Mutations in a helical minibinder modelled against ribosomal silencing factor RsfS

The site on this Acidobacteriota RsfS poses a mixed chemical problem. Aromatic and aliphatic side chains from strands, a helix and loops form a nonpolar patch, while acidic residues, hydroxyl groups and exposed backbone lie around it. A binder must cover the patch without leaving the neighboring polar groups short of partners. All structures and binding effects described here are computed, and would have to be confirmed by experiment.

Target sequence: MENVDLFVNTVINAAEDKKAENIEVLKVSDLTTIADFFVIMTGNSKVQNQAIADAIVEKAGKKGLFSVEGYDLAEWILLDYGSVIVHIFTPEKREFYDLESLWADAEKILKRDEN

Starting binder, 94 residues: MSIEEEVEELLENFDELFDKMEEKLERYAKSGDAEALEKLLGNLQALFPLFRVKLKRILGGDPEKFEEILEKMEKRYNKAESKIKEEIEKARRR

The predicted pose of the binder on its target:
């Protein structure tokens, strides 16, 4: 662990500044080797999703950012920070891909700064 | 852990998840449950990009090996996707 809780909180706060909705953190480390955590959220438009991604990269930094997928179409933007992958969906694509059902056994982690 | 060991671990995880998805496919196809099959298709289509991203992180420095492994993963993915779509069409016709 180093500061994964702090990193995730930074991501969440940046996303909330751009009005991201339904932010959920899934601990997937016991279920897959892809990552340790998924941070999943929804924006209401492609432009808002791009703004959310930009804010996250600005506040969390480019250090440790391995790749960005889907930025141009912005129906699903993936920010690969290695142990943490951030997923920014439009509502329709979030329902279609339904990562939450795919990883239904994952521990859901409450956002500490909101409580 | 070596690069070879990381690739092997990823492929085992990929195969385990695809085995589980194929079991669900068989079950939902038998019951003709088009809604469950459609959800399975969405999950399948999310899985492949996630594994590709991880594989790129491991093998991004070896593009020939990356493409070799990706092609094997893609072959299994394409087969599963085609089968799910076929079963959705069958279930909708009933």
């Amino acid at each position: 662990m180093e500061n994964v809780d702090l990193f995730v909180n930074t991501v969440i706060n940046a996303a909330e500044d751009k009005k991201a909705e339904n932010i959920e953190v899934l601990k997937v480390s016991d279920l897959t080797t892809i990552a340790d955590f998924f941070v999943i959220m929804t924006g209401n438009s492609k432009v808002q999703n791009q703004a959310i991604a930009d804010a996250i990269v600005e506040k969390a930094g480019k250090k440790g950012l391995f790749s960005v997928e889907g930025y141009d179409l912005a129906e699903w933007i993936l920010l690969d920070y290695g142990s943490v992958i951030v997923h920014i969906f439009t509502p329709e694509k979030r329902e279609f891909y339904d990562l939450e059902s795919l990883w239904a056994d994952a521990e859901k982690i409450l956002k500490r700064d909101e409580n | 852990m070596s690069i070879e060991e990381e690739v092997e671990e990823l492929l085992e995880n990929f195969d385990e998840l695809f085995d589980k998805m194929e079991e669900k496919l068989e079950r939902y196809a038998k019951s003709g449950d088009a809604e469950a099959l459609e959800k399975l298709l969405g999950n399948l289509q999310a899985l492949f990009p996630l594994f590709r991203v991880k594989l790129k992180r491991i093998l991004g420095g070896d593009p020939e090996k990356f493409e070799e492994i990706l092609e094997k993963m893609e072959k299994r993915y394409n087969k599963a996707e085609s089968k799910i779509k076929e079963e959705i069409e069958k279930a909708r016709r009933r």

The binder lays helix 2 across the site, with A46, L47, P49 and L50 against the target's nonpolar residues and with K39 and R57 forming salt bridges to target D98 and D80. Helix 1 meets the target loop containing T32 and T33. Each step mutates the running best and is compared with it.

The first step, N13E in helix 1, is favored by the calculation. Asparagine already touches target T32 and hydrogen-bonds to it and to the backbone of T33. Glutamate keeps these interactions and adds a hydrogen bond to the T33 side chain. Its longer reach and charged acceptor group plausibly suit this pair of hydroxyls. Elsewhere, binder R52 gains a salt bridge to target E69, while binder L17 and V53 lose contact with target W103 and D80, respectively. N13E is carried forward.

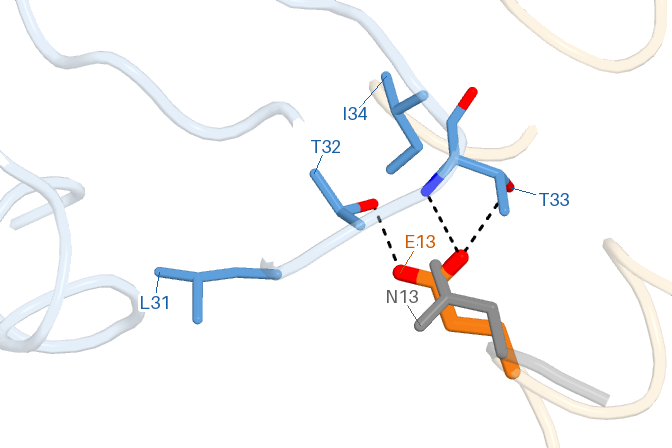
N13E beside target L31, T32, T33 and I34, with the old side chain in gray, the new one in orange and the target's residues in blue. Throughout, dashed lines are the polar contacts of just the one model drawn; some don't hold up in repeat predictions, and the text doesn't count them.

Step 2 combines N43H in helix 2 with E81D in helix 3 and is predicted to be helpful. N43 hydrogen-bonds to the backbone of target Y97 and rests against L102. Histidine bonds instead to the backbone of D98 and to S101, and lies against D98, S101 and L102. An imidazole offers both a flat face and polar nitrogens, a reasonable match for this partly polar edge. Position 81 has no lasting target contact with either residue, so N43H is the likelier cause, although it is not tested alone. Both mutations enter the running best.

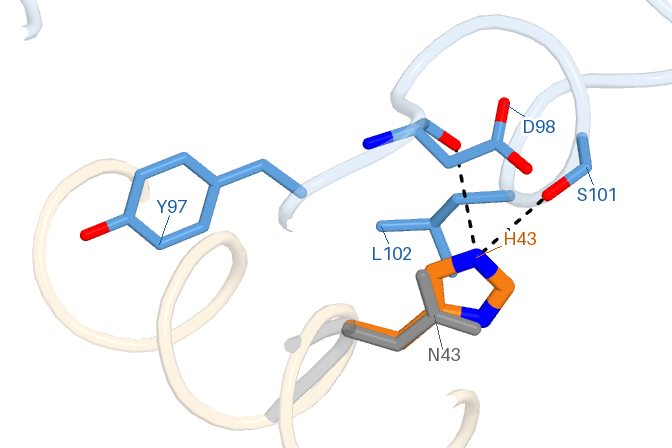
N43H with target Y97, D98, S101 and L102.

In step 3, E13M with L47P is strongly disfavored by the calculation. Methionine touches target T32 and I34 but makes none of glutamate's hydrogen bonds. L47 lies against target L102 and W103, whereas proline reaches only L102 and, lacking a backbone NH, may also distort helix 2. Binder E9 loses its contact with target T33, and H43 loses its hydrogen bond to S101. Either mutation could explain the decline, and neither is kept.

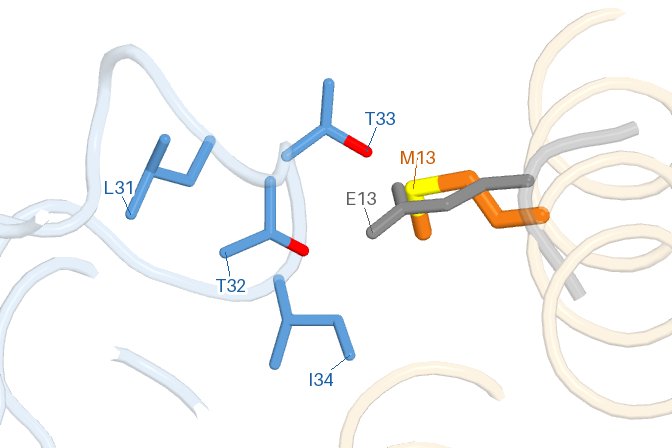
E13M with target L31, T32, T33 and I34.

K54L, tried in step 4 on helix 2, is predicted to be harmless but no improvement. Lysine hydrogen-bonds to the backbone of target T33 and lies along I34. Leucine gives up the bond and makes nonpolar contact with both residues, which may compensate. Binder K56 also picks up a salt bridge to target E69. The running best keeps K54.

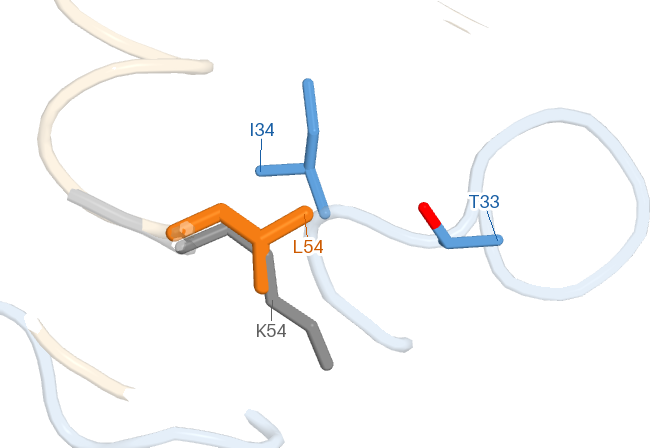
K54L next to target T33 and I34.

Step 5 introduces L50I, which the calculation neither favors nor disfavors. This helix 2 position faces the nonpolar patch, where leucine meets target I34 and F38. Isoleucine retains these and also touches W76, H87 and L99. The two side chains have the same volume, so the longer list of neighbors may reflect a rearranged fit that is no tighter. L50 stays.

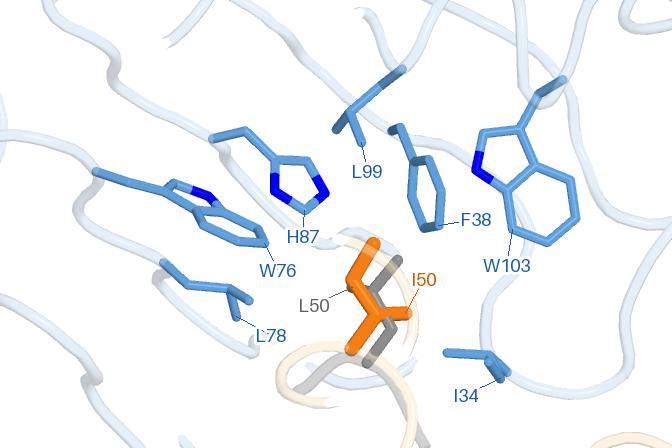
L50I among target I34, F38, W76, L78, H87, L99 and W103.

The helix 2 pair L41I and K54H, in step 6, leaves the prediction about the same. Isoleucine rests on target F96 just as leucine does. Histidine preserves lysine's hydrogen bond to the backbone of target T33 and its contact with I34, and also leans against T33. Each replacement appears to do the job of the original, and neither is adopted.

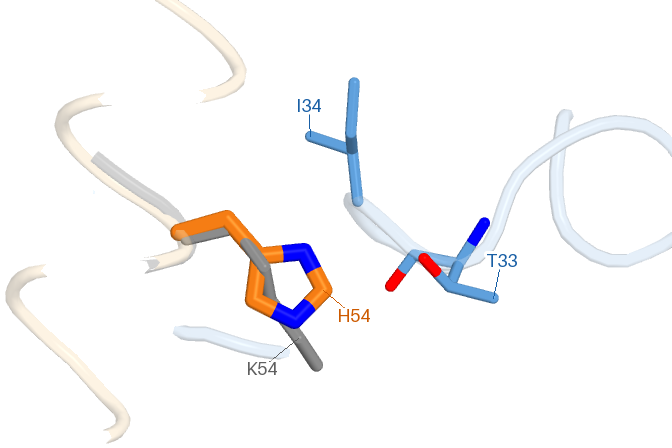
K54H beside target T33 and I34.

For K54R in step 7, the calculation again shows no real preference. Arginine reproduces both the bond to the backbone of target T33 and the contact with I34, as might be expected of another long, positively charged hydrogen-bond donor. The running best is unchanged.

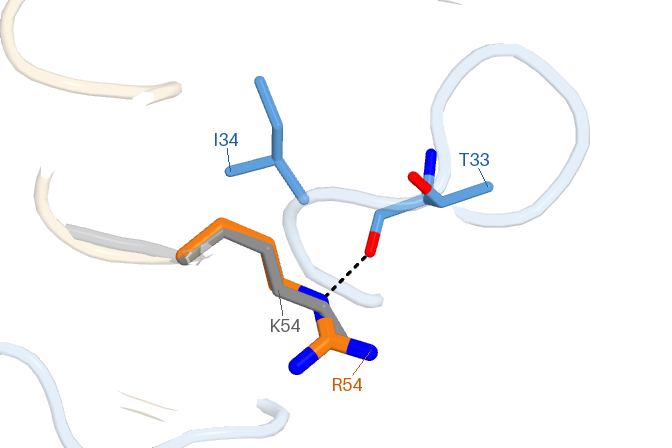
K54R with target T33 and I34.

Step 8 pairs E13R with K54R and is predicted to be very harmful. R54 keeps lysine's contacts, but R13 makes no lasting contact with the target, so the hydrogen bonds to T32 and T33 disappear. Binder E9 also leaves target T33. Because K54R alone is neutral, the evidence points to E13R. A bulky donor is probably a poor substitute for a carboxylate at this loop. The pair is discarded.

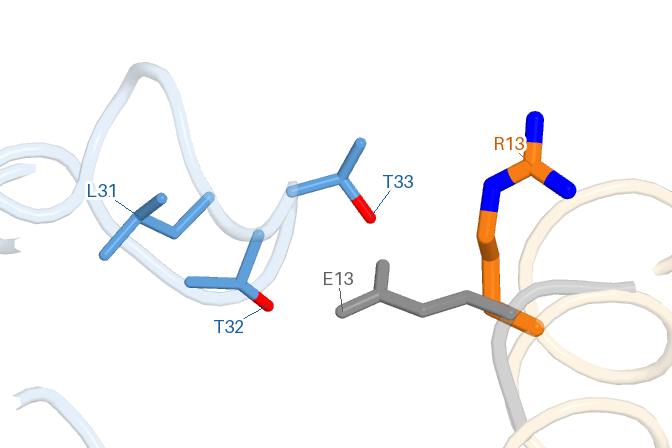
E13R near target L31, T32 and T33.

In step 9, R52K in helix 2 is predicted to be harmless, with no gain. The salt bridge from R52 to target E69 is lost, and lysine finds no steady partner. Binder K56 pairs with E69 instead and may make up the loss, though that bridge also appears in several variants that retain R52. The mutation is not carried forward.

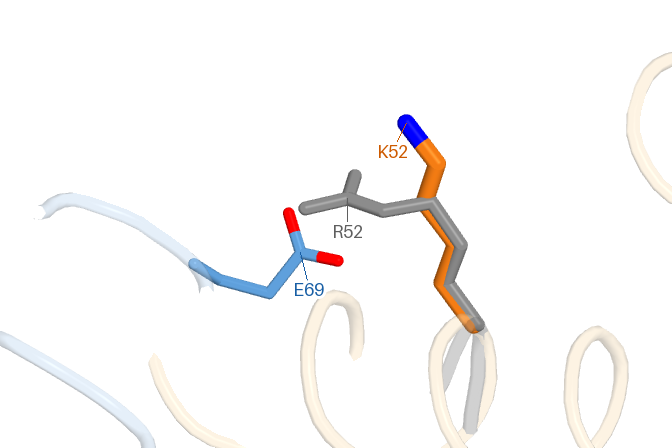
R52K and target E69.

The calculation strongly disfavors L50F, the mutation in step 10. Phenylalanine keeps leucine's contacts with target I34 and F38 and extends to W76, H87, L99 and W103. No lost contact accounts for the result. Since isoleucine reaches most of the same residues without penalty, the likely problem is the size and rigidity of the ring, which may crowd the space beneath helix 2. Touching more of the target need not mean fitting it better, and L50 is retained.

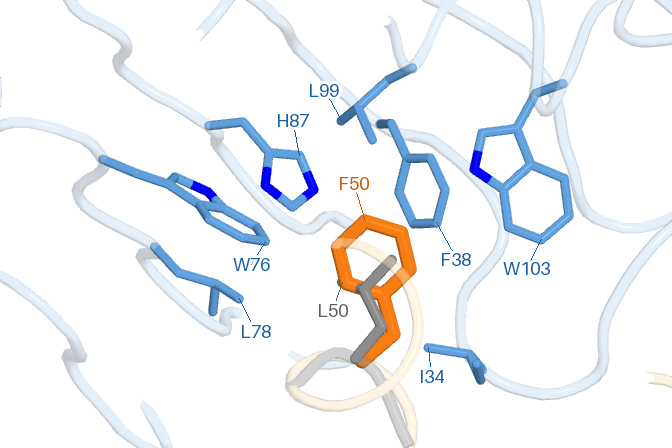
L50F among target I34, F38, W76, L78, H87, L99 and W103.

Step 11 makes F48Y, which is neutral in the calculation. Although position 48 belongs to helix 2, neither ring has a steady contact with the target, so the added hydroxyl has no evident partner there. The running best keeps F48.

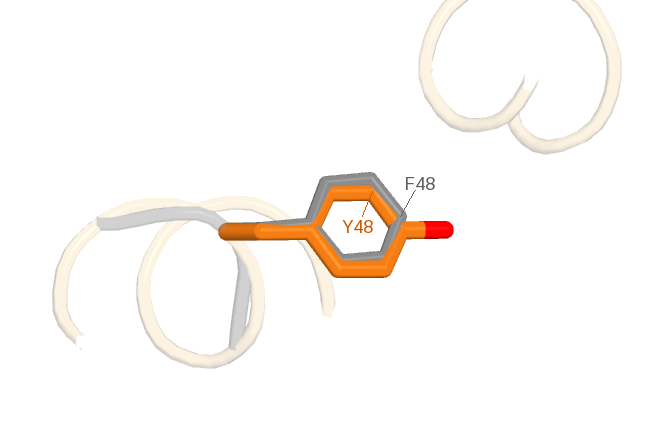
F48Y, with no target residue close enough to be drawn.

L10M and L17F, made together in helix 1 in step 12, are predicted to be harmless but not helpful. L10 only grazes target T33, and methionine has no lasting contact. F17 reaches target W103, which L17 does not do in the running best, and binder E13 settles against T33. The new aromatic contact may be too peripheral to matter, or may be offset by L10M. Neither mutation is kept.

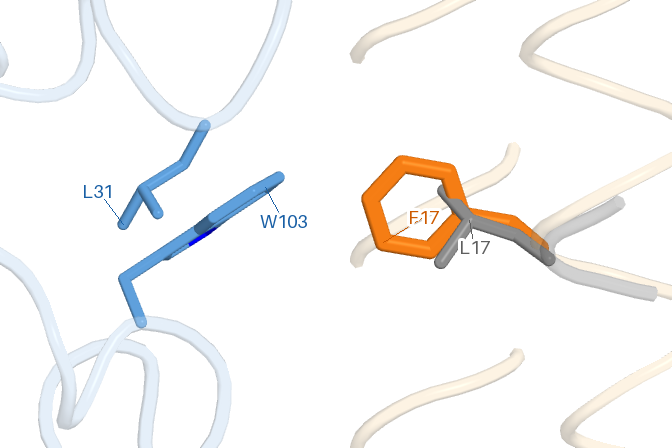
L17F with target L31 and W103.

Step 13, L41F with Q45D in helix 2, has little predicted effect. Phenylalanine takes over leucine's contact with target F96. Q45 lies against both F96 and Y97, while the shorter aspartate reaches only Y97. Binder L50 also loses target I34, and K56 replaces R52 as the partner of target E69. The contacts do not show why these losses cost so little. The running best stands.

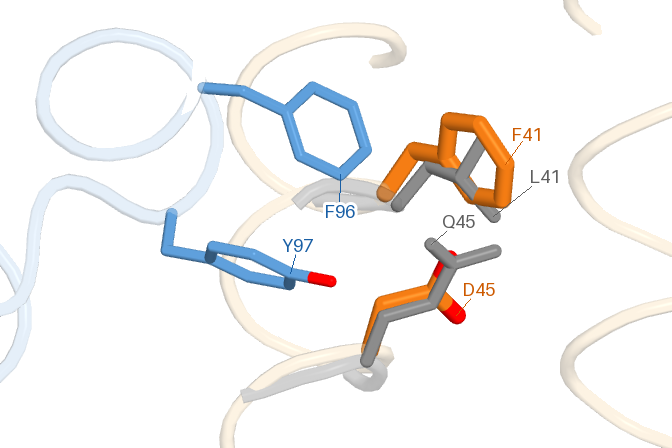
Q45D and L41F beside target F96 and Y97.

With K39Q in step 14, the design is neither favored nor disfavored. This helix 2 lysine forms a salt bridge with target D98, and glutamine replaces it with hydrogen bonds to D98 and S101. A positive charge therefore seems unnecessary here. K39Q is not adopted.

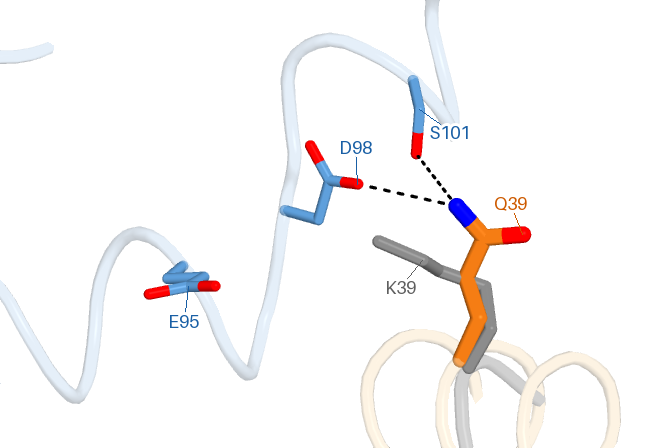
K39Q with target E95, D98 and S101.

Step 15 combines E13M with F51K and is predicted to do substantial harm. Methionine touches target T33 but again lacks the hydrogen bonds to the threonine loop. In helix 2, K51 still contacts target I34, but puts a charge where an aromatic ring met a nonpolar side chain. Binder E9 loses target T33, and H43 no longer lies against D98 and S101. The shared loss of E13 in steps 3, 8 and 15 suggests that the glutamate matters, although F51K may contribute here. Both mutations are dropped.

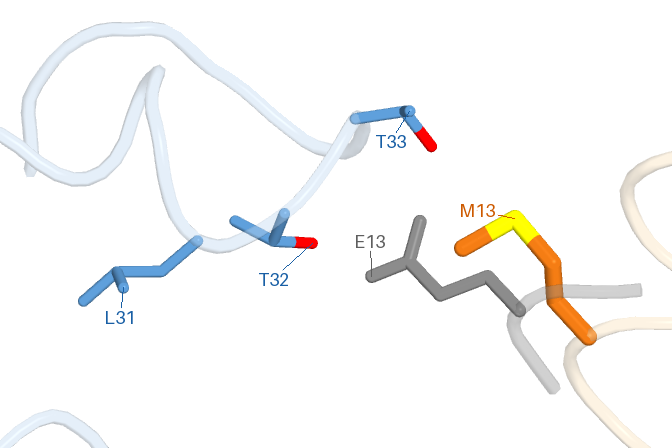
E13M near target L31, T32 and T33.

In step 16, K39A with R52E is predicted to be harmless, though no better. The salt bridges to target D98 and E69 both vanish, and neither new residue holds a target contact. Binder K56 again pairs with E69. Tolerance of a truncation together with a charge reversal suggests that the original bridges add little, perhaps because water competes for the charged groups. The running best is unaltered.

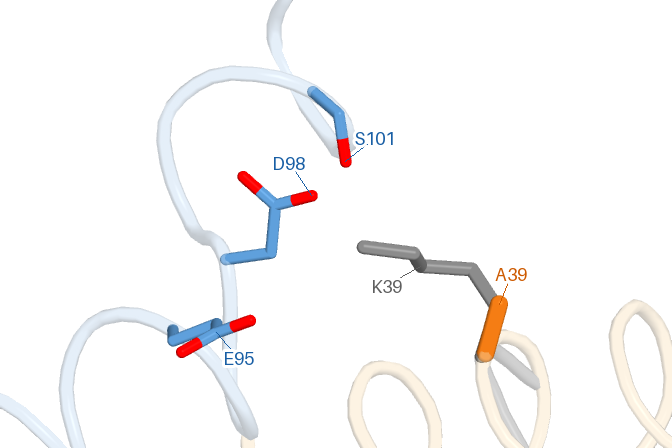
K39A with target E95, D98 and S101.

Step 17 tries K39N, to which the calculation is indifferent. Asparagine loses the salt bridge to target D98 and, being shorter than glutamine, forms no lasting bond in its place. This agrees with the other replacements at position 39, and K39 remains.

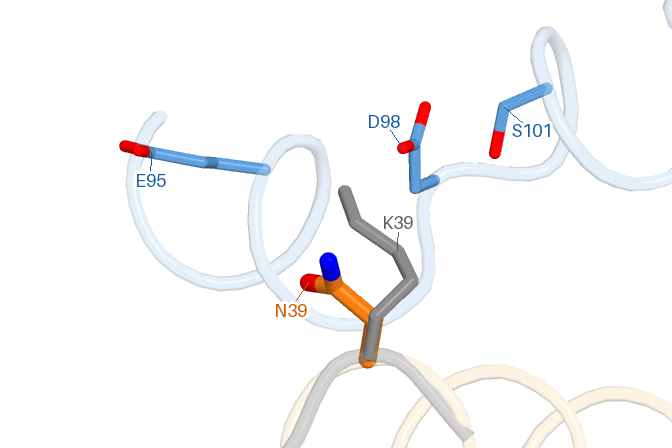
K39N with target E95, D98 and S101.

The best design overall is the one from step 2, carrying N13E, N43H and E81D. The calculation strongly favors it over the starting binder and models its interface with confidence.

Final binder: MSIEEEVEELLEEFDELFDKMEEKLERYAKSGDAEALEKLLGHLQALFPLFRVKLKRILGGDPEKFEEILEKMEKRYNKADSKIKEEIEKARRR

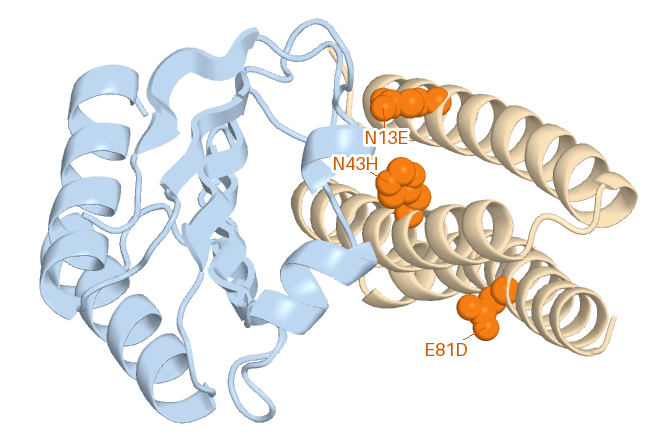
The whole final complex, with the target in pale blue, the binder in pale orange and the side chains that differ from the start as orange spheres.

Against this target, the predictions favor a helix that covers the nonpolar patch, with well-matched hydrogen-bonding residues on either side. They favor glutamate at binder position 13, facing target T32 and T33, and probably histidine at 43, facing target D98, S101 and L102. Position 50 suits a medium aliphatic residue, leucine or isoleucine, against target I34 and F38. Binder L47 on target L102 and W103, and F51 on target I34, are best left nonpolar, though each is changed only alongside E13M. Binder A46 and P49 on target W76, V53 on L78 and R57 on D80 also carry the modelled interface, but their requirements are untested.

The predictions leave latitude at binder positions 39, 41, 48, 52 and 54, where none of the alternatives tried brings a gain. They argue against phenylalanine at 50 and arginine at 13 and, less separably, against methionine at 13, proline at 47 and lysine at 51.